# Designing a nanobody against the YoeB toxin

The target is YoeB, a bacterial endoribonuclease: a small toxin protein that cuts RNA. The binder is a nanobody, a single antibody domain that reaches its target mostly through three loops, CDR1, CDR2 and CDR3. Every structure and every binding outcome in this document is a computational prediction; none has been measured in an experiment.

Target sequence: MWKVEYTKQAVKDLEKIKQASLTSSVKGLVEILKVNPYQNPPPYEKLVGDLSGAYSRRINIKHRLVYSIDKDKRYVRILRMWTHYE

Starting nanobody: QVQLVESGGGSVQAGGSLRLSCAASGRTSGIAFMAWFRQAPGKERENVAVILRSSGITYYAESVKGRFTISRDNAKNTVYLQMNSLKPEDTAVYYCAATLRNGPFGPGGEPTYYWGQGTQVTVSS

Predicted complex (target, then binder):
Amino acid sequence: MWKVEYTKQAVKDLEKIKQASLTSSVKGLVEILKVNPYQNPPPYEKLVGDLSGAYSRRINIKHRLVYSIDKDKRYVRILRMWTHYE
Amino acid sequence: QVQLVESGGGSVQAGGSLRLSCAASGRTSGIAFMAWFRQAPGKERENVAVILRSSGITYYAESVKGRFTISRDNAKNTVYLQMNSLKPEDTAVYYCAATLRNGPFGPGGEPTYYWGQGTQVTVSS
């Protein structure tokens, strides 16, 4: 099992997730991350640019869950839960 | 080592329903995820649905949401795909897949996939 942690920004993002009625979807993705953050399917993307080394999974058509993985300490850090349409 | 055997494929008219089954055997206690994929002629294999066996949490491709349901019977080491409101575009070979909790893993941590032989689904208009 992998531990899951949230950044301060990700905790703020949870309020927007609740308002969008996506709490169950995010909980499901987090359960997958606890089992194996590299599990595919469901698909994930490895990010480039400013977020190089981070990963993204689709919450819905608009929202993504963005996280980093620490293999040595076996934890996942949730960085953002945000809309893809900006 | 895990073996997967699909069943339940066949021919049906558009609007109809089919239920696929995938029975796992061998070292099944290590299976964490089971999934359905499909491959239409001339297209790449695509994921249709996935289920986490421990919790029953599911994910679906957008093209099948609301029409297909993945479910599990852990006592029988079996997963199902209920396919309703079938369309000709759903015609494909459907494959069952499984991944293990504890490996083996690829160099990037990717899980190893075990595949069934596939079962043909044909939807006529």

Residues are numbered sequentially along each chain. The starting nanobody is modelled against a target helix and the loop that follows it. The helix offers greasy I32 and V35 beside acidic E31; the loop offers polar Q39 and the prolines P41 and P42. Binder F33 in CDR1 covers I32, V35 and Q39, while binder L52 and Y59 in CDR2 meet E31 and P42. In CDR3, binder T99 hydrogen-bonds to Q39, P111 also touches Q39, and Y113 rests on P41.

Each mutant below is compared with the parent, meaning the best design so far. A mutant that ranks better becomes the next parent.

## CDR2 over the helix and the prolines

What happens when L52, in the middle of CDR2, becomes a larger aromatic residue, L52->F?

Result: The mutant ranks far worse, and the parent stays. In the parent, binder L52 lies against target E31. With F52 the model finds no placement it can trust, so no new contacts can be read. Perhaps the bulkier ring is too large for the space leucine fills.

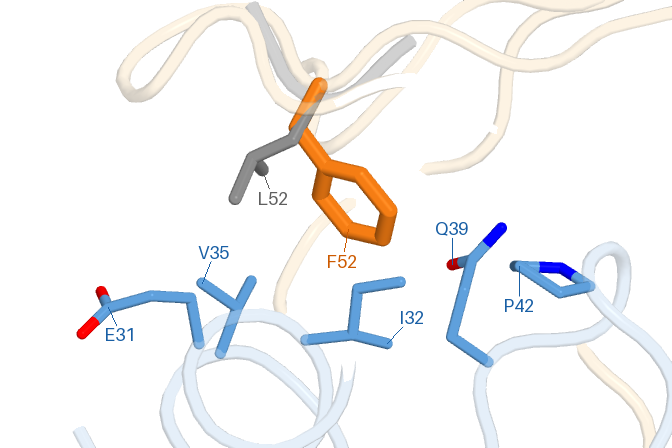
L52->F laid onto the parent's pose, near target E31, I32, V35, Q39 and P42; the old side chain is gray, the new one orange and the target's residues blue. Here and below, any dashes link polar atoms that lie close in one sampled model; the text counts only contacts that most of the models share.

Can Y59, near the end of CDR2, give up its ring for a plain greasy chain, Y59->L?

Result: This change is predicted to weaken binding severely, so it is dropped. Binder Y59 rests on target P42 in the parent, and the L59 mutant has no dependable pose to compare. Leucine lacks both the flat ring and the hydroxyl, and either loss could matter beside a proline.

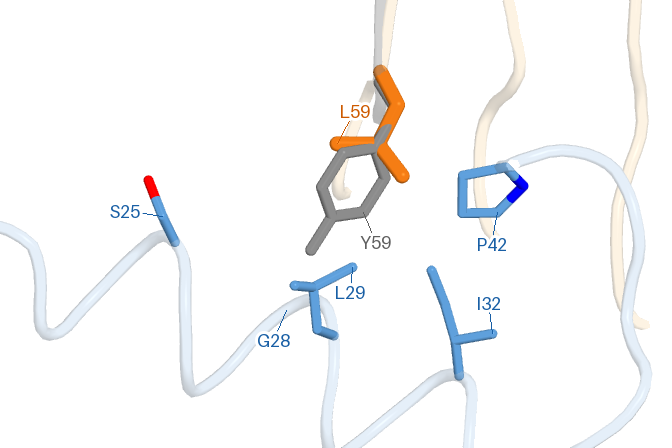
Y59->L near target S25, G28, L29, I32 and P42.

What if L52 is cut back instead, L52->A?

Result: The mutant scores below the parent, which is kept. Leucine's contact with target E31 is the one at stake, and the model is unsure where the A52 mutant sits. Alanine is much smaller, so it probably covers less of the target.

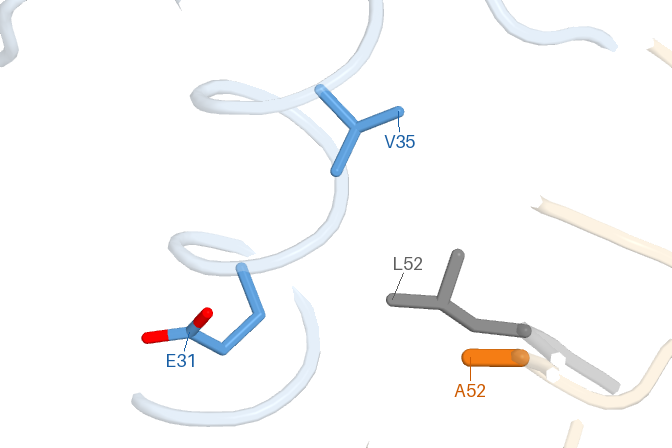
L52->A near target E31 and V35.

## CDR3 and CDR1 around the N36 to Q39 loop

Does P111, late in CDR3, tolerate a flexible greasy residue, P111->L?

Result: It ranks far worse, and the parent is unchanged. Binder P111 touches target Q39 in the parent; for L111 the prediction is too uncertain to show what replaces that contact. Proline is rigid and leucine is not, so a loss of loop shape is one possible reason.

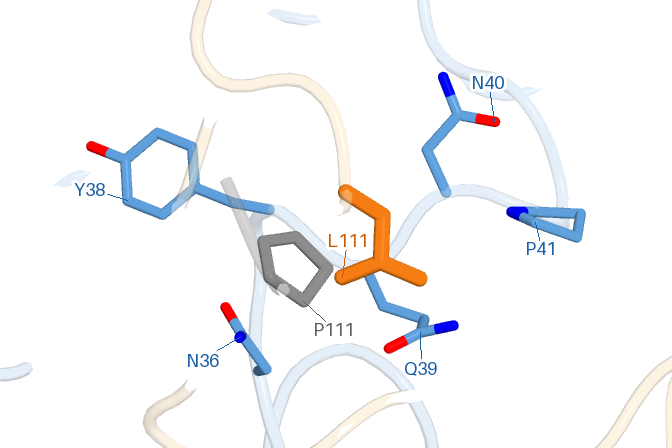
P111->L laid onto the parent's pose, near target N36, Y38, Q39, N40 and P41.

In CDR1, can F33 be exchanged for a compact, rigid residue, F33->P?

Result: The change is predicted to weaken binding, and it is not carried forward. The parent's F33 spreads over target I32, V35 and Q39. No reliable arrangement emerges for P33, which has no aromatic ring to cover the same greasy surface.

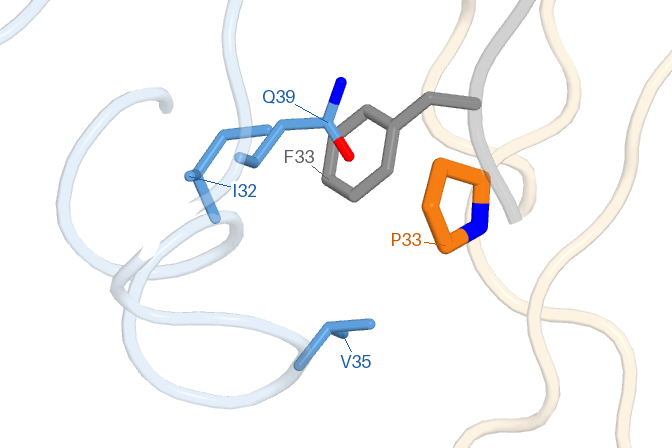
F33->P near target I32, V35 and Q39.

G109 in CDR3 has no side chain to speak of. What does a long, positive one do there, G109->R?

Result: The mutant ranks worse, so the parent remains. Binder G109 only brushes target N36, Y38 and K71, and the position of R109 is not predicted with confidence. Arginine and K71 are both positively charged, so repulsion may contribute.

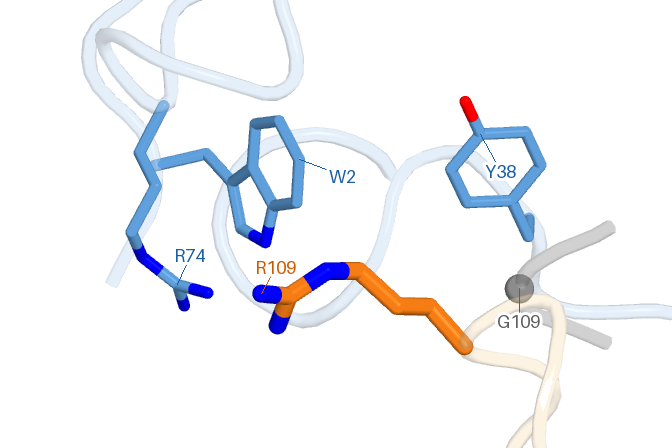
G109->R near target W2, Y38 and R74.

## CDR2 facing E31 and P42

Would a polar ring suit position 52, L52->H?

Result: It scores below the parent and is set aside. Leucine's contact with target E31 is again the starting point, and the H52 mutant gives no clear pose. Histidine is more polar than leucine, which may cost greasy contact.

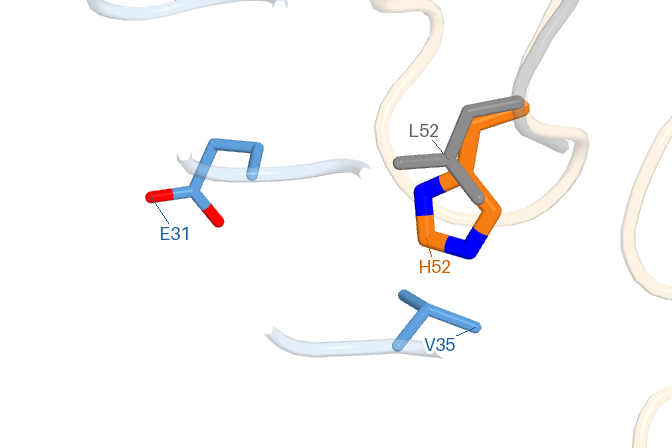
L52->H near target E31 and V35.

What does a short acidic residue do at position 59, Y59->D?

Result: Binding is predicted to weaken greatly, and the parent stands. Y59 covers target P42, but the model cannot place D59 convincingly. Aspartate is small and charged, a poor substitute for an aromatic ring against proline.

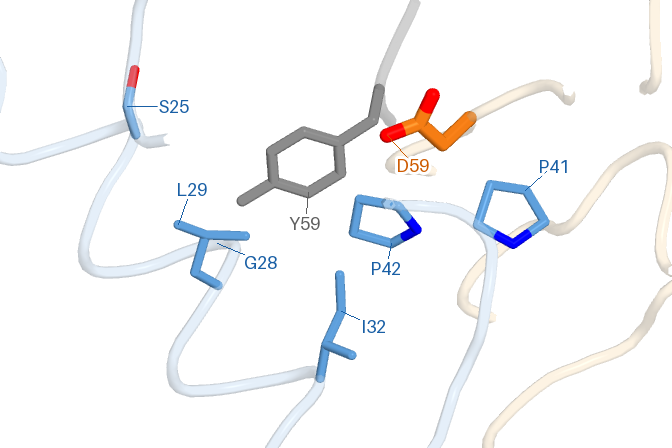
Y59->D near target S25, G28, L29, I32, P41 and P42.

And an acidic residue at position 52, L52->E?

Result: The mutant ranks worse than the parent, which continues. The old residue, L52, touches target E31; the new one, E52, has no settled position. Two negative charges close together would tend to repel, a plausible reason for the drop.

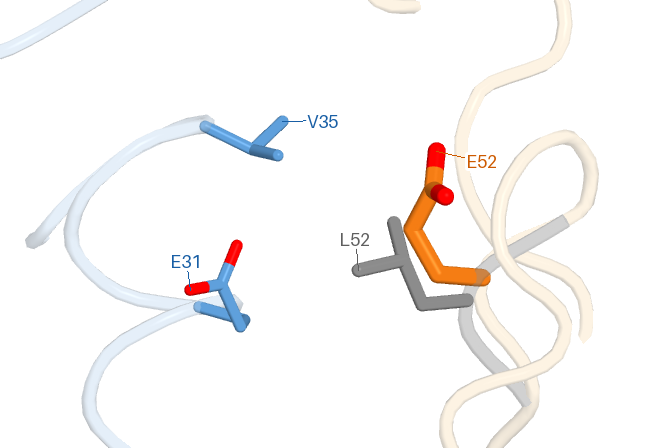
L52->E near target E31 and V35.

## CDR1 and CDR3 beside Q39

Can F33 in CDR1 be replaced by a long positive chain, F33->R?

Result: This one scores far below the parent and goes no further. F33 covers target I32, V35 and Q39, two of them greasy, and the model offers no firm pose for R33. A charged group is likely a poor match for I32 and V35.

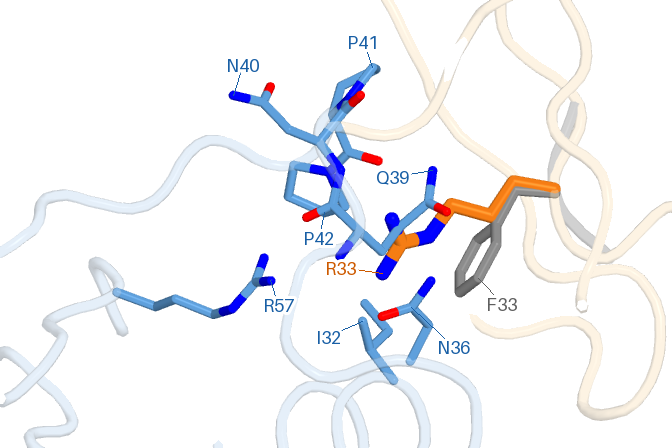
F33->R laid onto the parent's pose, near target I32, N36, Q39, N40, P41, P42 and R57.

What if G109 in CDR3 gains an uncharged aromatic ring, G109->Y?

Result: The mutant scores level with the parent, so the parent is kept. Glycine's light touches on target N36, Y38 and K71 give way to fuller contact between Y109 and Y38 and K71. The whole pose shifts, however. Binder A32 gains V35, L52 gains I32 and S54 hydrogen-bonds to E31, while F37 loses P41, V50 loses P42 and P111 loses Q39. The gains and losses may roughly cancel.

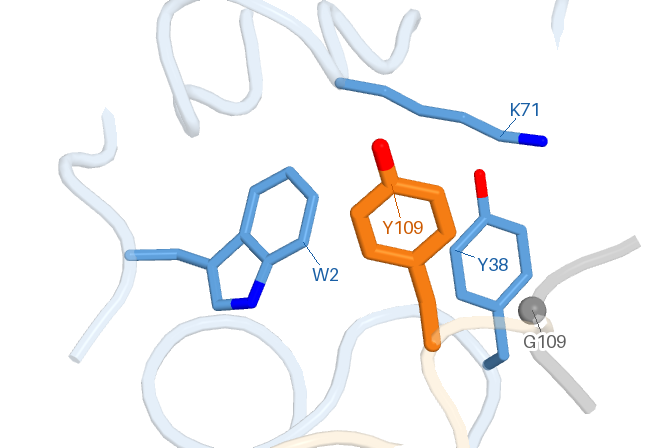
G109->Y near target W2, Y38 and K71.

T99 in CDR3 is small, polar and uncharged. What does a longer acidic chain do, T99->E?

Result: The change is predicted to weaken binding sharply, and the parent stays. T99 hydrogen-bonds to target Q39 in the parent, and no trustworthy pose shows whether E99 can do the same. The added size and charge may both be unwelcome here.

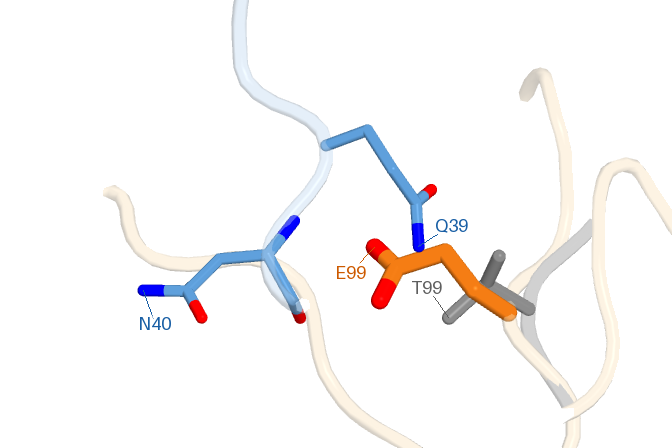
T99->E laid onto the parent's pose, near target Q39 and N40.

At the far end of CDR3, what happens when an aromatic residue becomes a positive one, Y113->R?

Result: The mutant ranks better and becomes the new parent. Y113 rested on target P41, whereas R113 makes only slight contact with N36 and Q39. The pose also moves: binder A32 now meets V35 and L52 reaches G28 and I32, while F37 loses P41, V50 loses P42 and I57 loses G28. The direct contacts at 113 do not explain the gain; the shifted pose may.

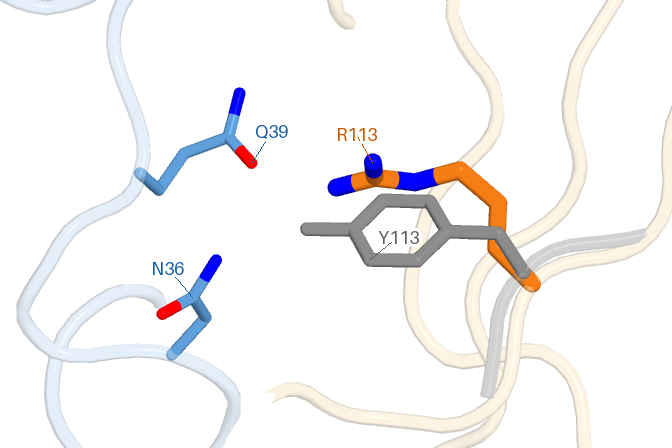
Y113->R with the old binder laid onto the new pose, near target N36 and Q39.

Does proline at position 33 fare differently in this new parent, F33->P?

Result: It ranks far worse than the parent carrying R113, which is retained. F33 still covers target I32, V35 and Q39, and P33 still yields no confident placement. The missing aromatic surface remains the simplest explanation.

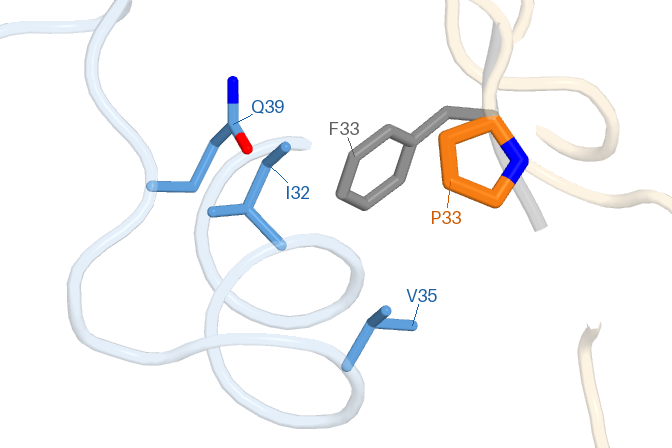
F33->P laid onto the parent's pose, near target I32, V35 and Q39.

## From the prolines across to R74

Can Y59 in CDR2 become a larger aromatic residue, Y59->W?

Result: The mutant scores below the parent, so the change is rejected. In this parent, the Y59 side chain hydrogen-bonds to the backbone of target G28 and L29 and also covers L29, I32, P41 and P42. W59 keeps the prolines, adding P43, but loses the rest. As the pose shifts, binder A35 and F37 gain P41 and N47 hydrogen-bonds to N40, yet A32 loses V35 and L52 loses G28 and E31. Tryptophan's extra size may push the binder off the helix.

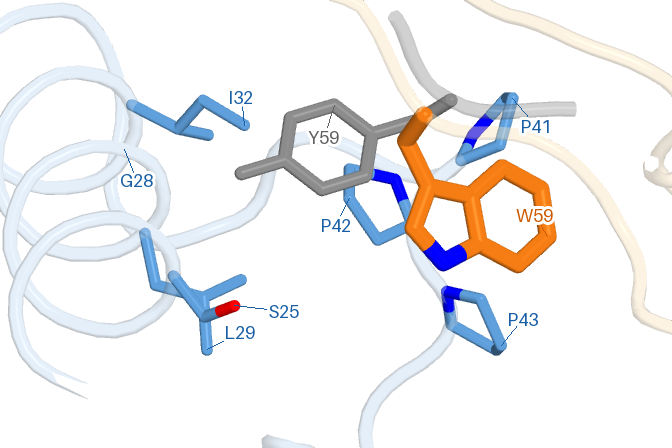
Y59->W near target S25, G28, L29, I32, P41, P42 and P43.

F105, in the middle of CDR3, is aromatic. What does a small polar residue do, F105->N?

Result: It ranks about the same as the parent, which is kept. F105 lies on target R74, and N105 hardly reaches it. Losing that contact seems to cost little in the prediction, and the contacts do not show why.

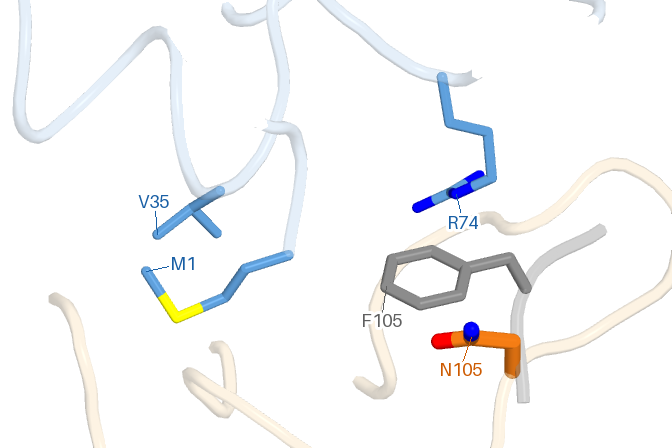
F105->N near target M1, V35 and R74.

What if position 105 keeps its ring and adds a hydroxyl, F105->Y?

Result: The mutant is predicted to strengthen binding and becomes the parent. Where F105 met only target R74, Y105 meets M1 and W2 as well. The wider contact probably helps, with the aromatic ring retained.

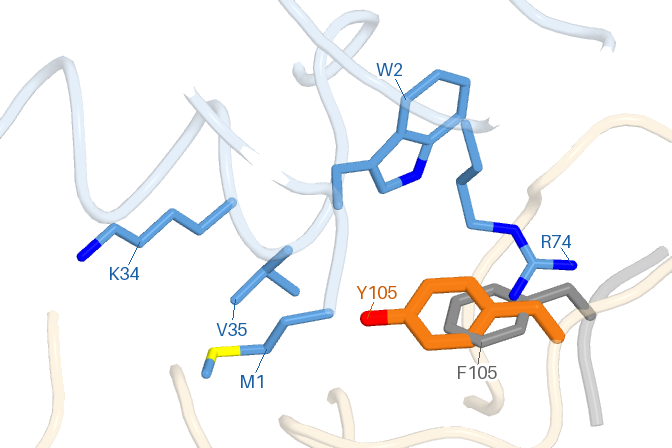
F105->Y near target M1, W2, K34, V35 and R74.

And the same exchange in CDR1, F33->Y?

Result: It ranks better than the parent and is carried forward. Y33 keeps the contacts with target I32, V35 and Q39 and adds a hydrogen bond to Q39. Binder R113 now hydrogen-bonds to Q39 too. The added hydroxyl likely suits this polar neighbor without giving up the ring.

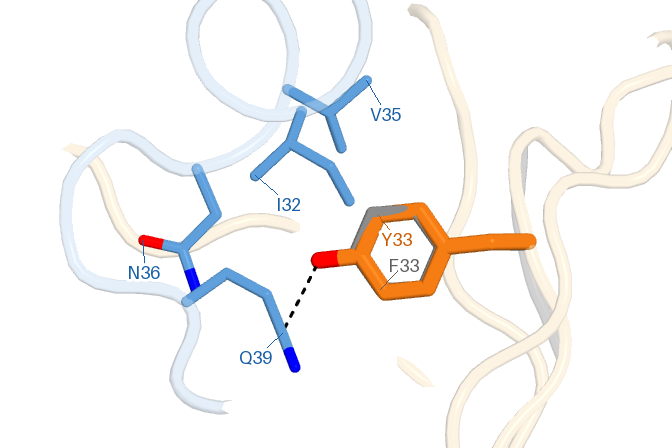
F33->Y near target I32, V35, N36 and Q39.

## The best design and what the target wants

The best design combines Y113->R, F105->Y and F33->Y. It ranks far better than the starting nanobody, with a confidently predicted interface.

Final nanobody: QVQLVESGGGSVQAGGSLRLSCAASGRTSGIAYMAWFRQAPGKERENVAVILRSSGITYYAESVKGRFTISRDNAKNTVYLQMNSLKPEDTAVYYCAATLRNGPYGPGGEPTRYWGQGTQVTVSS

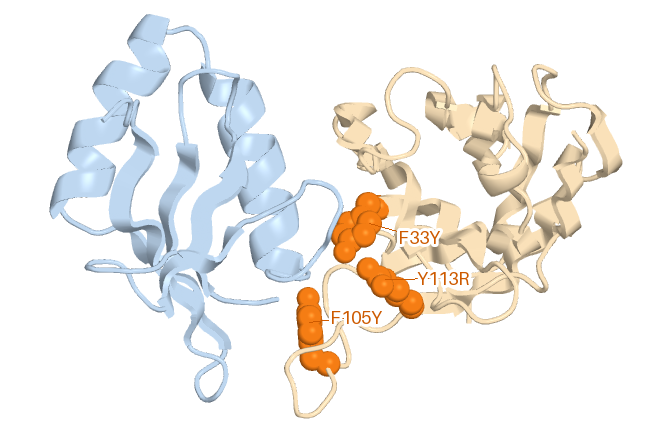
The whole final complex, with the target pale blue, the binder pale orange and the side chains that differ from the start shown as orange spheres.

The predictions favor a binder that covers the target's helix with greasy and aromatic side chains and meets Q39 with polar groups. Position 33 wants an aromatic ring over I32 and V35, ideally tyrosine, which also bonds to Q39; proline and arginine both rank worse. Position 52 wants leucine, which touches G28, E31 and I32 in the final model. Larger, smaller, polar and acidic replacements all fall short.

Position 59 wants tyrosine, which covers L29, I32, P41 and P42 while its side chain hydrogen-bonds to the backbone of L29. Leucine, aspartate and even tryptophan lose ground, so a ring alone is not enough.

In CDR3, tyrosine at 105 is favored for its reach to M1 and R74, though asparagine there merely matches phenylalanine. Arginine at 113 is favored over tyrosine and finally bonds to Q39, but its first gain came with a shifted pose, so the cause is uncertain. Position 109 accepts tyrosine without benefit and does poorly with arginine; in the final model, the backbone of G109 hydrogen-bonds to W2. Proline at 111 and threonine at 99 are best left alone on present evidence, though each was tested against only one alternative.